Client: My target is a DsrE/DsrF-like family protein from Halobacteria: MTGRQETVVHITTDEASGWEMALRNLQNLVRDRSVSTPPEEMSVVVNGPAVRFLLAGSPDAFKITKMAEAGVTISVCSNSLTRFDYDPEEIAEGATVVQSGIAEVVRAQQQGHHYLKLP

The starting binder is an antibody Fv: VH: EVQLVQSGAEVKKPGASVKVSCKASGYNIETNYVHWVRQAPGQGLEWIGYIFPFFDDITYRRKFQGRVTMTADTSTSTVYMELSSLRSEDTAVYYCARIERNYRVSTVEAYWGQGTLVTVSS VL: DVQVTQSPSSLSASVGDRVTITCRSSQSLQGSGGKNRLSWYLHKPGKAPQLLIYEASNRESGVPDRFSGSGSGTDFTLTISSLQPEDFATYYCQQYYDNVWTFGQGTKVEIK

Folding the sequences together gives this model.
Amino acid sequence: MTGRQETVVHITTDEASGWEMALRNLQNLVRDRSVSTPPEEMSVVVNGPAVRFLLAGSPDAFKITKMAEAGVTISVCSNSLTRFDYDPEEIAEGATVVQSGIAEVVRAQQQGHHYLKLP
Amino acid sequence: EVQLVQSGAEVKKPGASVKVSCKASGYNIETNYVHWVRQAPGQGLEWIGYIFPFFDDITYRRKFQGRVTMTADTSTSTVYMELSSLRSEDTAVYYCARIERNYRVSTVEAYWGQGTLVTVSS
Amino acid sequence: DVQVTQSPSSLSASVGDRVTITCRSSQSLQGSGGKNRLSWYLHKPGKAPQLLIYEASNRESGVPDRFSGSGSGTDFTLTISSLQPEDFATYYCQQYYDNVWTFGQGTKVEIK
Repeated sequence: MTGRQETVVHITTDEASGWEMALRNLQNLVRDRSVSTPPEEMSVVVNGPAVRFLLAGSPDAFKITKMAEAGVTISVCSNSLTRFDYDPEEIAEGATVVQSGIAEVVRAQQQGHHYLKLP
Repeated sequence: EVQLVQSGAEVKKPGASVKVSCKASGYNIETNYVHWVRQAPGQGLEWIGYIFPFFDDITYRRKFQGRVTMTADTSTSTVYMELSSLRSEDTAVYYCARIERNYRVSTVEAYWGQGTLVTVSS
Repeated sequence: DVQVTQSPSSLSASVGDRVTITCRSSQSLQGSGGKNRLSWYLHKPGKAPQLLIYEASNRESGVPDRFSGSGSGTDFTLTISSLQPEDFATYYCQQYYDNVWTFGQGTKVEIK
């Protein structure tokens, strides 16, 4: 068994400024040694209107790939992609499509993972 | 396939600075911790600090605070460690190192540069 | 700062001997998921350090099974069950809690 999914971060913002704030707060969290939340023990779940920021053609797509390379688990909600008529084949490399983002969050919390809503 | 190649040996006078490079191939330096470690003659291994560029996370061992600067150039895949106000006790082999965890296959890989001898003599 | 102290500082042994090296940390190294943030390294002159054990007890790929690690919290042990000629080297424990590294002072294993 691994403990690598110790914190689940949930992002739903529909604004670019909120997305940028969420990424900055993730950076601050990784840097803050008083809480010891390394990238490999972090899971990010993106659902609702935020899923558009995970499209490969979006300005921030490269950051998703880099976060995954750093060891962050990144999940995008299929139900949200369908609702907003986005093609799951167009998701940035490194992100994994899950059926329901909110269910993924609930399952993580049931396993005792900490929950953070960002921004 | 992952390699860390360091710059060549240096001879410096006390009070000077040295900048050691660590060039990576086979991985992205922006998304990884890169650590620096040194070993003086007849001494053990001593950690200097790390840099993680993507998160803007840079930490130095307290002993080196104020004398060390670590930077990264992602366009050349190179990390630098600069040590200033050199003293004779800074004579050592300097290593860059990276520890990679692959949670998919439950492995850890350690990558070390070949070492750079820095000699500080008057 | 987290300190780690090894014992012994040096030892003499013969091929085939069982060797035990201990490492004590000034603070618990147990973190997320109950994992202990302690590694063991082998170091020979002129070569980069070689990782043997991570997370106190996990062998790195390619490391022979005569090397084993144990312990938790503040007390850790490296055991070499049957010393081979290539095992004469200096061994370091290394804590990496919060990605801050501290090496022990080293244990030199010499041929008797």

Where does it sit?

Consultant: Across the target's helical residues around Gln27 and from Lys66 to Ala70, and loops bearing Glu6, Arg33 and Pro39 to Glu41. The structures and the effect of each mutation are computed, not measured. HC and LC mark the binder's heavy and light chains, each numbered sequentially.

Client: Does HC T31Y make it a weaker binder?

Consultant: Yes, much weaker in the prediction. HC Thr31, in CDR-H1, rests against target Lys66, Glu69 and Ala70 and hydrogen bonds to Glu69. Tyrosine may be too bulky here, but the variant has no reliable pose to inspect.

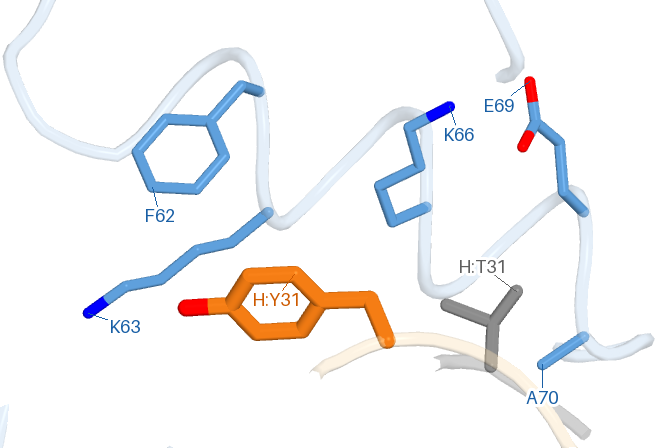
HC T31Y near target Lys66, Glu69 and Ala70, with the old side chain gray, the new one orange and target residues blue. Throughout, dashed lines are the polar contacts of just the one model drawn; the text counts only contacts that most of the models share.

Client: Suppose HC E100K is introduced. What happens to binding?

Consultant: It is predicted to improve greatly. In CDR-H3, HC Glu100 has no stable partner, whereas lysine hydrogen bonds to the backbone of target Glu69. A positive charge probably also suits that acidic neighbor better. HC Arg104 gains a salt bridge to target Glu6, though HC Thr31 loses its hydrogen bond. This becomes the working design.

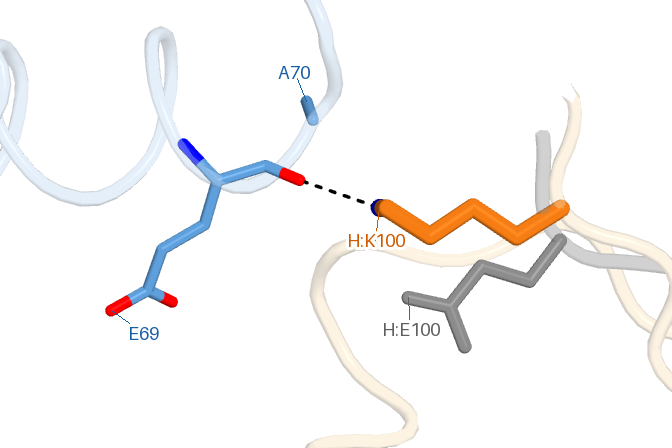
HC E100K beside target Glu69 and Ala70.

Client: True or false: HC E30R strengthens binding.

Consultant: False; predicted binding gets far weaker. HC Glu30, in CDR-H1, lies against target Lys66 and forms a salt bridge with it. Arginine holds no lasting contact, plausibly because the like charges repel. The HC Arg104 bridge goes too.

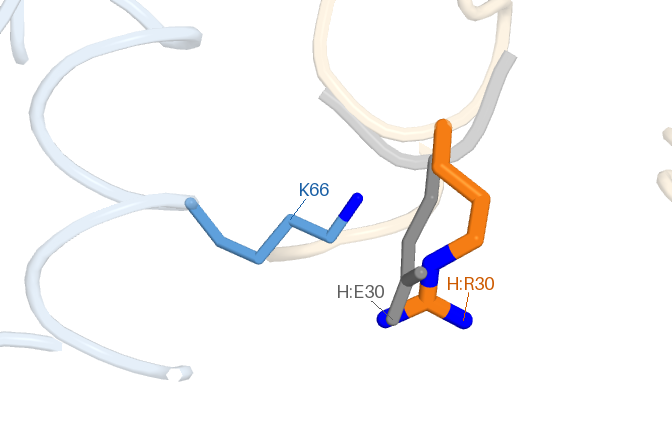
HC E30R beside target Lys66.

Client: What's the verdict on HC F54Q?

Consultant: Unfavorable, with much weaker computed binding. HC Phe54, in CDR-H2, lies across target Lys63, Lys66 and Met67. Their long side chains offer a greasy surface that polar glutamine presumably covers poorly, although the variant cannot be placed with confidence.

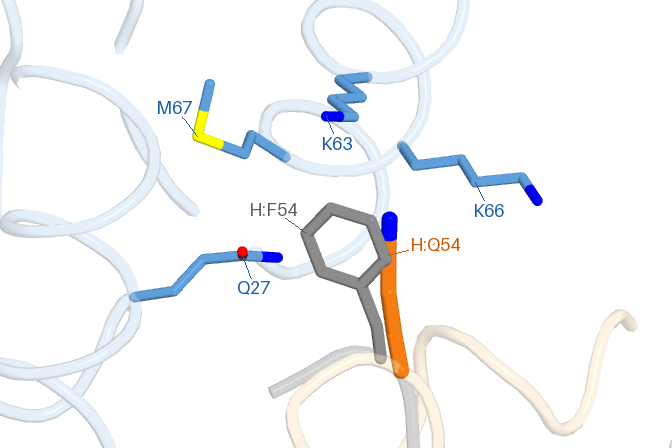
HC F54Q, laid onto the earlier pose, near target Lys63, Lys66 and Met67.

Client: Say we engineer in HC T31L. Gain, loss, or no real change?

Consultant: A predicted loss. Leucine keeps target Lys66 and Glu69 but gives up Ala70. HC Phe52 picks up target Pro39, while HC Glu30 stops resting on Lys66, suggesting that the larger side chain disturbs its neighbor.

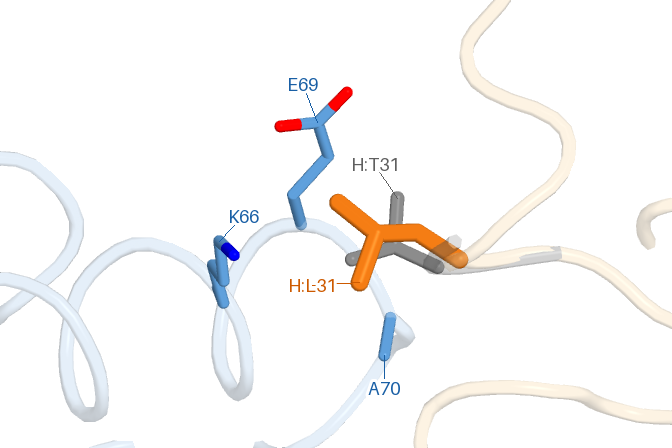
HC T31L among target Lys66, Glu69 and Ala70.

Client: What would you expect from HC F55D?

Consultant: Expect roughly unchanged binding. HC Phe55, in CDR-H2, nestles among target Gln27, Val30, Pro39 and Ala70. With aspartate the binder adopts a different pose, where the new residue hydrogen bonds to target Gln27 and pairs with Lys66. These polar contacts may offset the lost packing. The working design keeps phenylalanine.

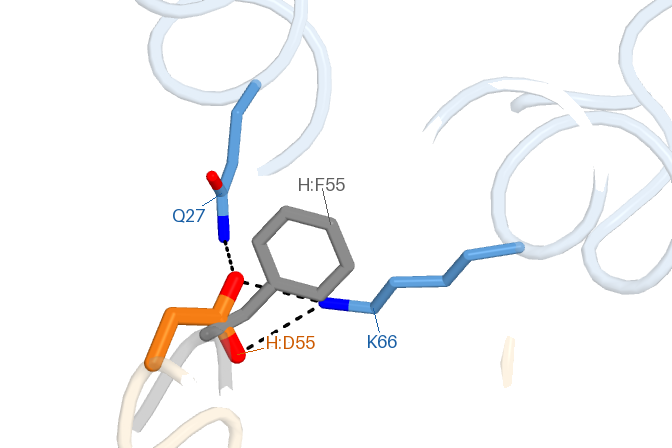
HC F55D near target Gln27 and Lys66, with the old binder laid onto the new pose.

Client: I wonder whether HC F55H weakens binding.

Consultant: Yes, the predicted drop is large, and no dependable pose emerges. Histidine may reproduce neither phenylalanine's hydrophobic fit nor aspartate's charge pairing.

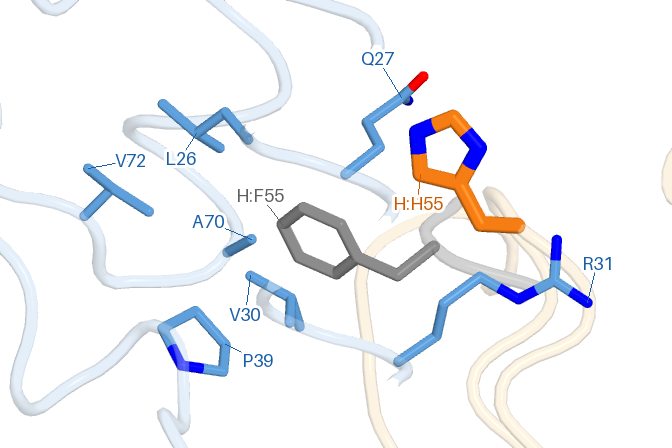
HC F55H, laid onto the earlier pose, among target Gln27, Val30, Pro39 and Ala70.

Client: Suppose we introduce LC G33D. What happens?

Consultant: Binding is expected to weaken. LC Gly33, in CDR-L1, only grazes target Thr2, and aspartate finds no stable partner. HC Phe55 gains a backbone hydrogen bond to target Gln27, but HC Asp56 loses its salt bridge to target Arg31, and LC Ser32 its packing against target Glu6.

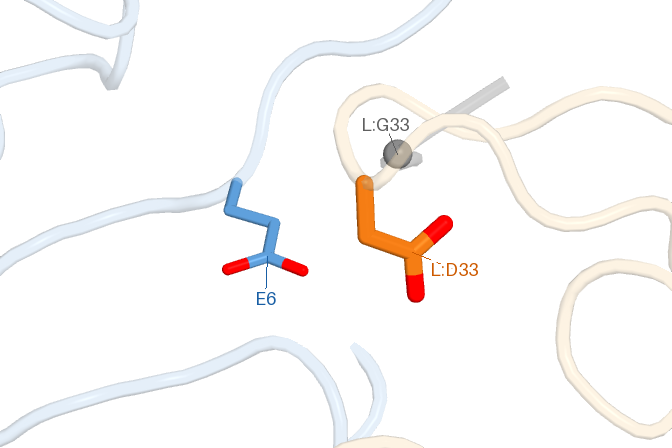
LC G33D near target Glu6.

Client: True or false: HC D57E improves binding.

Consultant: False; modelled binding gets weaker. HC Asp57, in CDR-H2, leans on target Arg31. Glutamate keeps that contact and adds a salt bridge to target Arg33, so the contacts don't explain the decline.

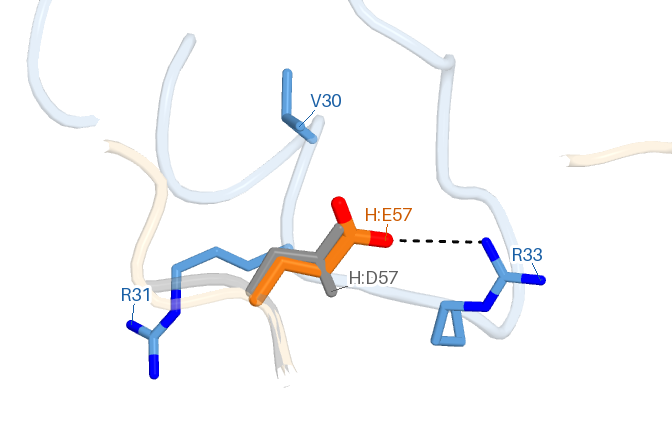
HC D57E beside target Val30, Arg31 and Arg33.

Client: And the verdict on HC D57Y?

Consultant: Strongly unfavorable for predicted binding. Tyrosine touches target Arg31 and Arg33, and hydrogen bonds appear elsewhere. However, HC Phe55 leaves target Ala70, and HC Asp56 loses its bridge to Arg31. Both replacements here are longer than aspartate, so this loop may prefer a short residue.

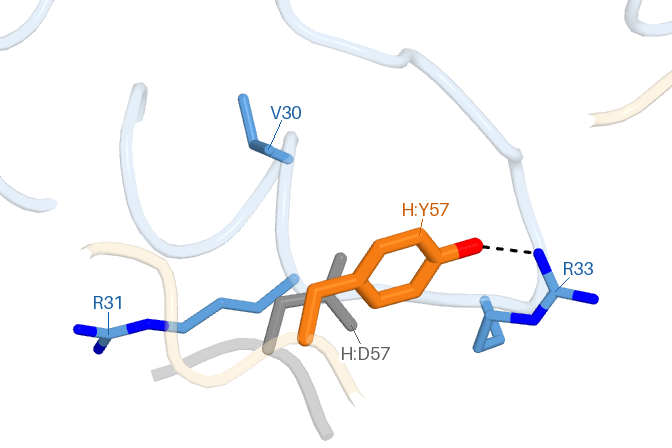
HC D57Y beside target Val30, Arg31 and Arg33.

Client: Say we make LC G31E. Gain, loss, or neither?

Consultant: Loss, as modelled. LC Gly31, in CDR-L1, brushes target Thr2, Gly3 and Arg4. Glutamate brings a negative charge close to target Glu41, which probably repels it. Salt bridges from LC Arg37 to target Glu41 and from HC Arg104 to target Glu6 disappear.

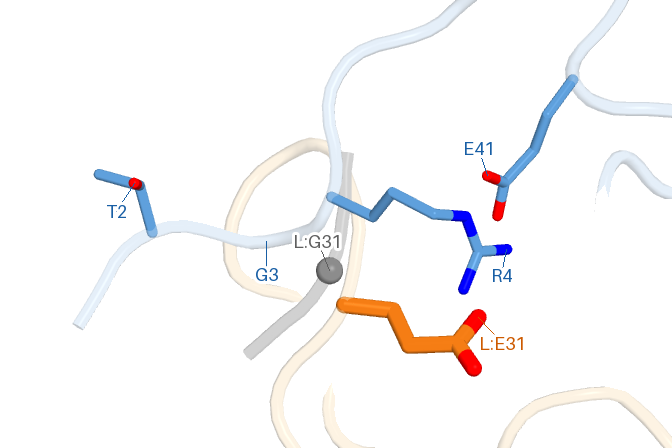
LC G31E near target Thr2, Gly3, Arg4 and Glu41.

Client: What should I expect with HC F55Y?

Consultant: Expect much weaker binding. Tyrosine adds only a hydroxyl, which may fit badly where phenylalanine meets target Val30, Pro39 and Ala70. The variant's pose is uncertain, so that explanation is tentative.

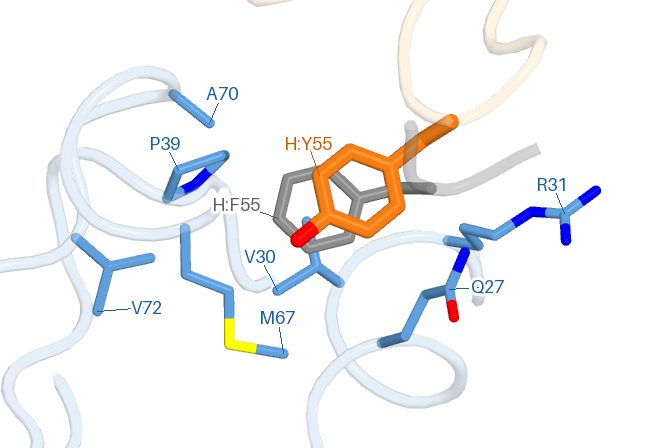
HC F55Y among target Gln27, Val30, Pro39 and Ala70.

Client: Can you tell me if HC K100I makes a weaker binder?

Consultant: Yes, it is predicted to. Isoleucine's side chain cannot donate lysine's hydrogen bond to the target Glu69 backbone and makes no lasting contact. HC Thr31 regains its bond to Glu69 but leaves target Ala70, and the HC Arg104 bridge is lost. Lysine thus seems to contribute more than the removal of an acid.

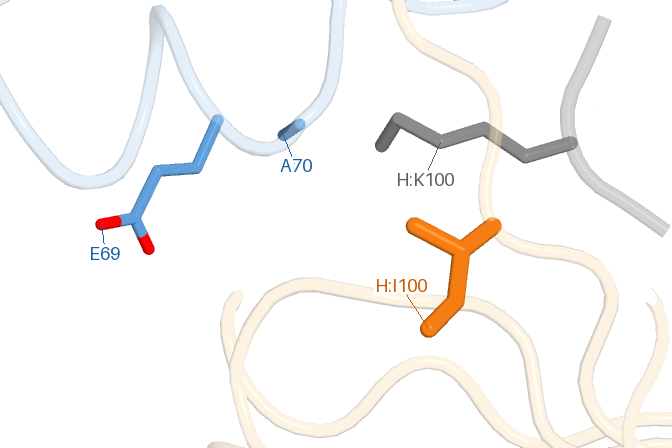
HC K100I beside target Glu69 and Ala70.

Client: Suppose HC T31Y goes in now, alongside HC Lys100?

Consultant: Predicted binding falls sharply again. Here tyrosine reaches target Lys66, Glu69 and Ala70, as threonine does. Despite some added packing elsewhere, HC Glu30 loses both its packing and its salt bridge with Lys66, and HC Asp57 leaves target Arg31. As with leucine, bulk appears to cost the neighbor its grip.

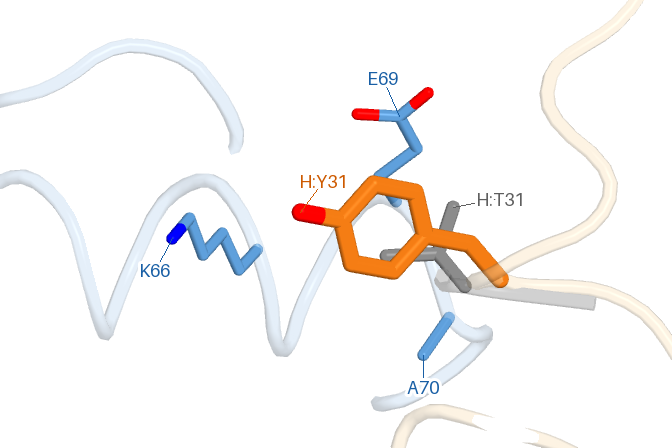
HC T31Y among target Lys66, Glu69 and Ala70.

Client: True or false: LC D98Y strengthens binding.

Consultant: False; computed binding weakens. LC Asp98, in CDR-L3, pairs with target Arg4 and hydrogen bonds to Ser36, though it sits near the like-charged Glu41. Tyrosine lies against those residues and target Pro38. HC Phe52 and LC Tyr97 gain contacts, while LC Ser32 stops resting on target Glu6. The added surface apparently doesn't repay the lost polar bonds.

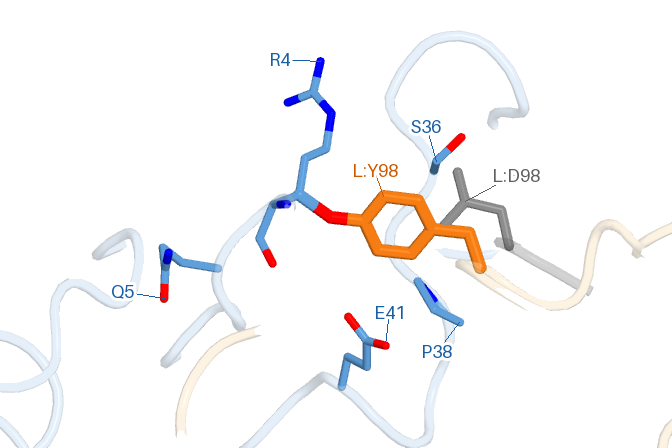
LC D98Y among target Arg4, Ser36, Pro38 and Glu41.

Client: What's the verdict on HC F52M?

Consultant: Favorable: predicted binding improves. At this CDR-H2 position, methionine touches target Ala70 just as phenylalanine does. HC Tyr33 now meets target Pro39, and HC Thr31 recovers its hydrogen bond to target Glu69, so a flexible side chain may let its neighbors settle. The light chain's changes are mixed. LC Asp98 leaves both target Arg4 and the like-charged Glu41, LC Asn99 loses a hydrogen bond to target Glu40, and LC Arg37 nears the positive Arg4. The mutation joins the working design.

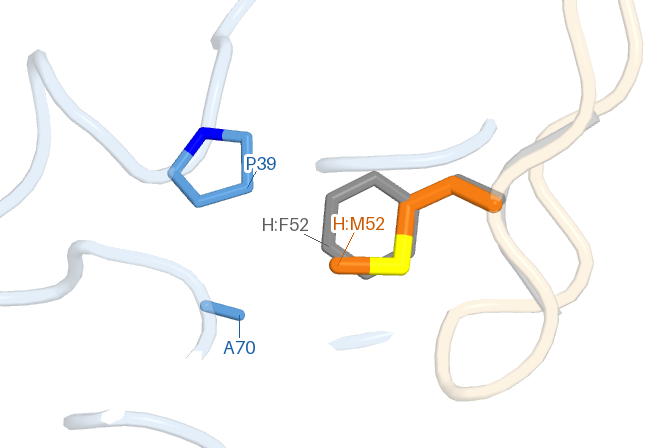
HC F52M beside target Pro39 and Ala70.

Client: Which variant ranks highest overall?

Consultant: HC F52M/E100K, predicted to bind far better than the start, with a confidently modelled interface: VH: EVQLVQSGAEVKKPGASVKVSCKASGYNIETNYVHWVRQAPGQGLEWIGYIMPFFDDITYRRKFQGRVTMTADTSTSTVYMELSSLRSEDTAVYYCARIKRNYRVSTVEAYWGQGTLVTVSS VL: DVQVTQSPSSLSASVGDRVTITCRSSQSLQGSGGKNRLSWYLHKPGKAPQLLIYEASNRESGVPDRFSGSGSGTDFTLTISSLQPEDFATYYCQQYYDNVWTFGQGTKVEIK

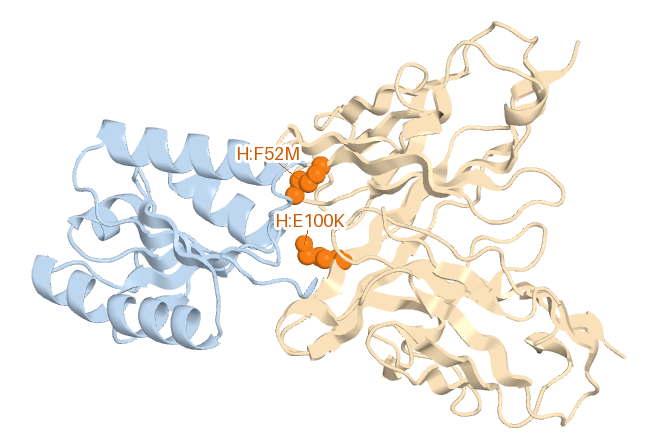
The whole complex, with the target pale blue, the binder pale orange and the HC F52M/E100K side chains as orange spheres.

Client: So what does this target want from a binder?

Consultant: The predictions favor hydrophobic packing bordered by matched charges. HC Phe54 covers target Lys63, Lys66 and Met67, HC Phe55 meets target Gln27, Val30 and Pro39, and the flexible HC Met52 sits on target Ala70. Around them, they favor an acid at HC 30 for target Lys66, lysine at HC 100 for the target Glu69 backbone, and aspartate at LC 98, which ends up engaging target Arg33 and Ser36.

They also favor keeping HC Thr31, HC Asp57, LC Gly31 and LC Gly33. They argue against more bulk at the first two, acids at those glycines, and polar replacements for the two phenylalanines, where only HC F55D holds level, and in another pose. Extra contacts alone are a poor guide, especially when a neighbor loses its salt bridge.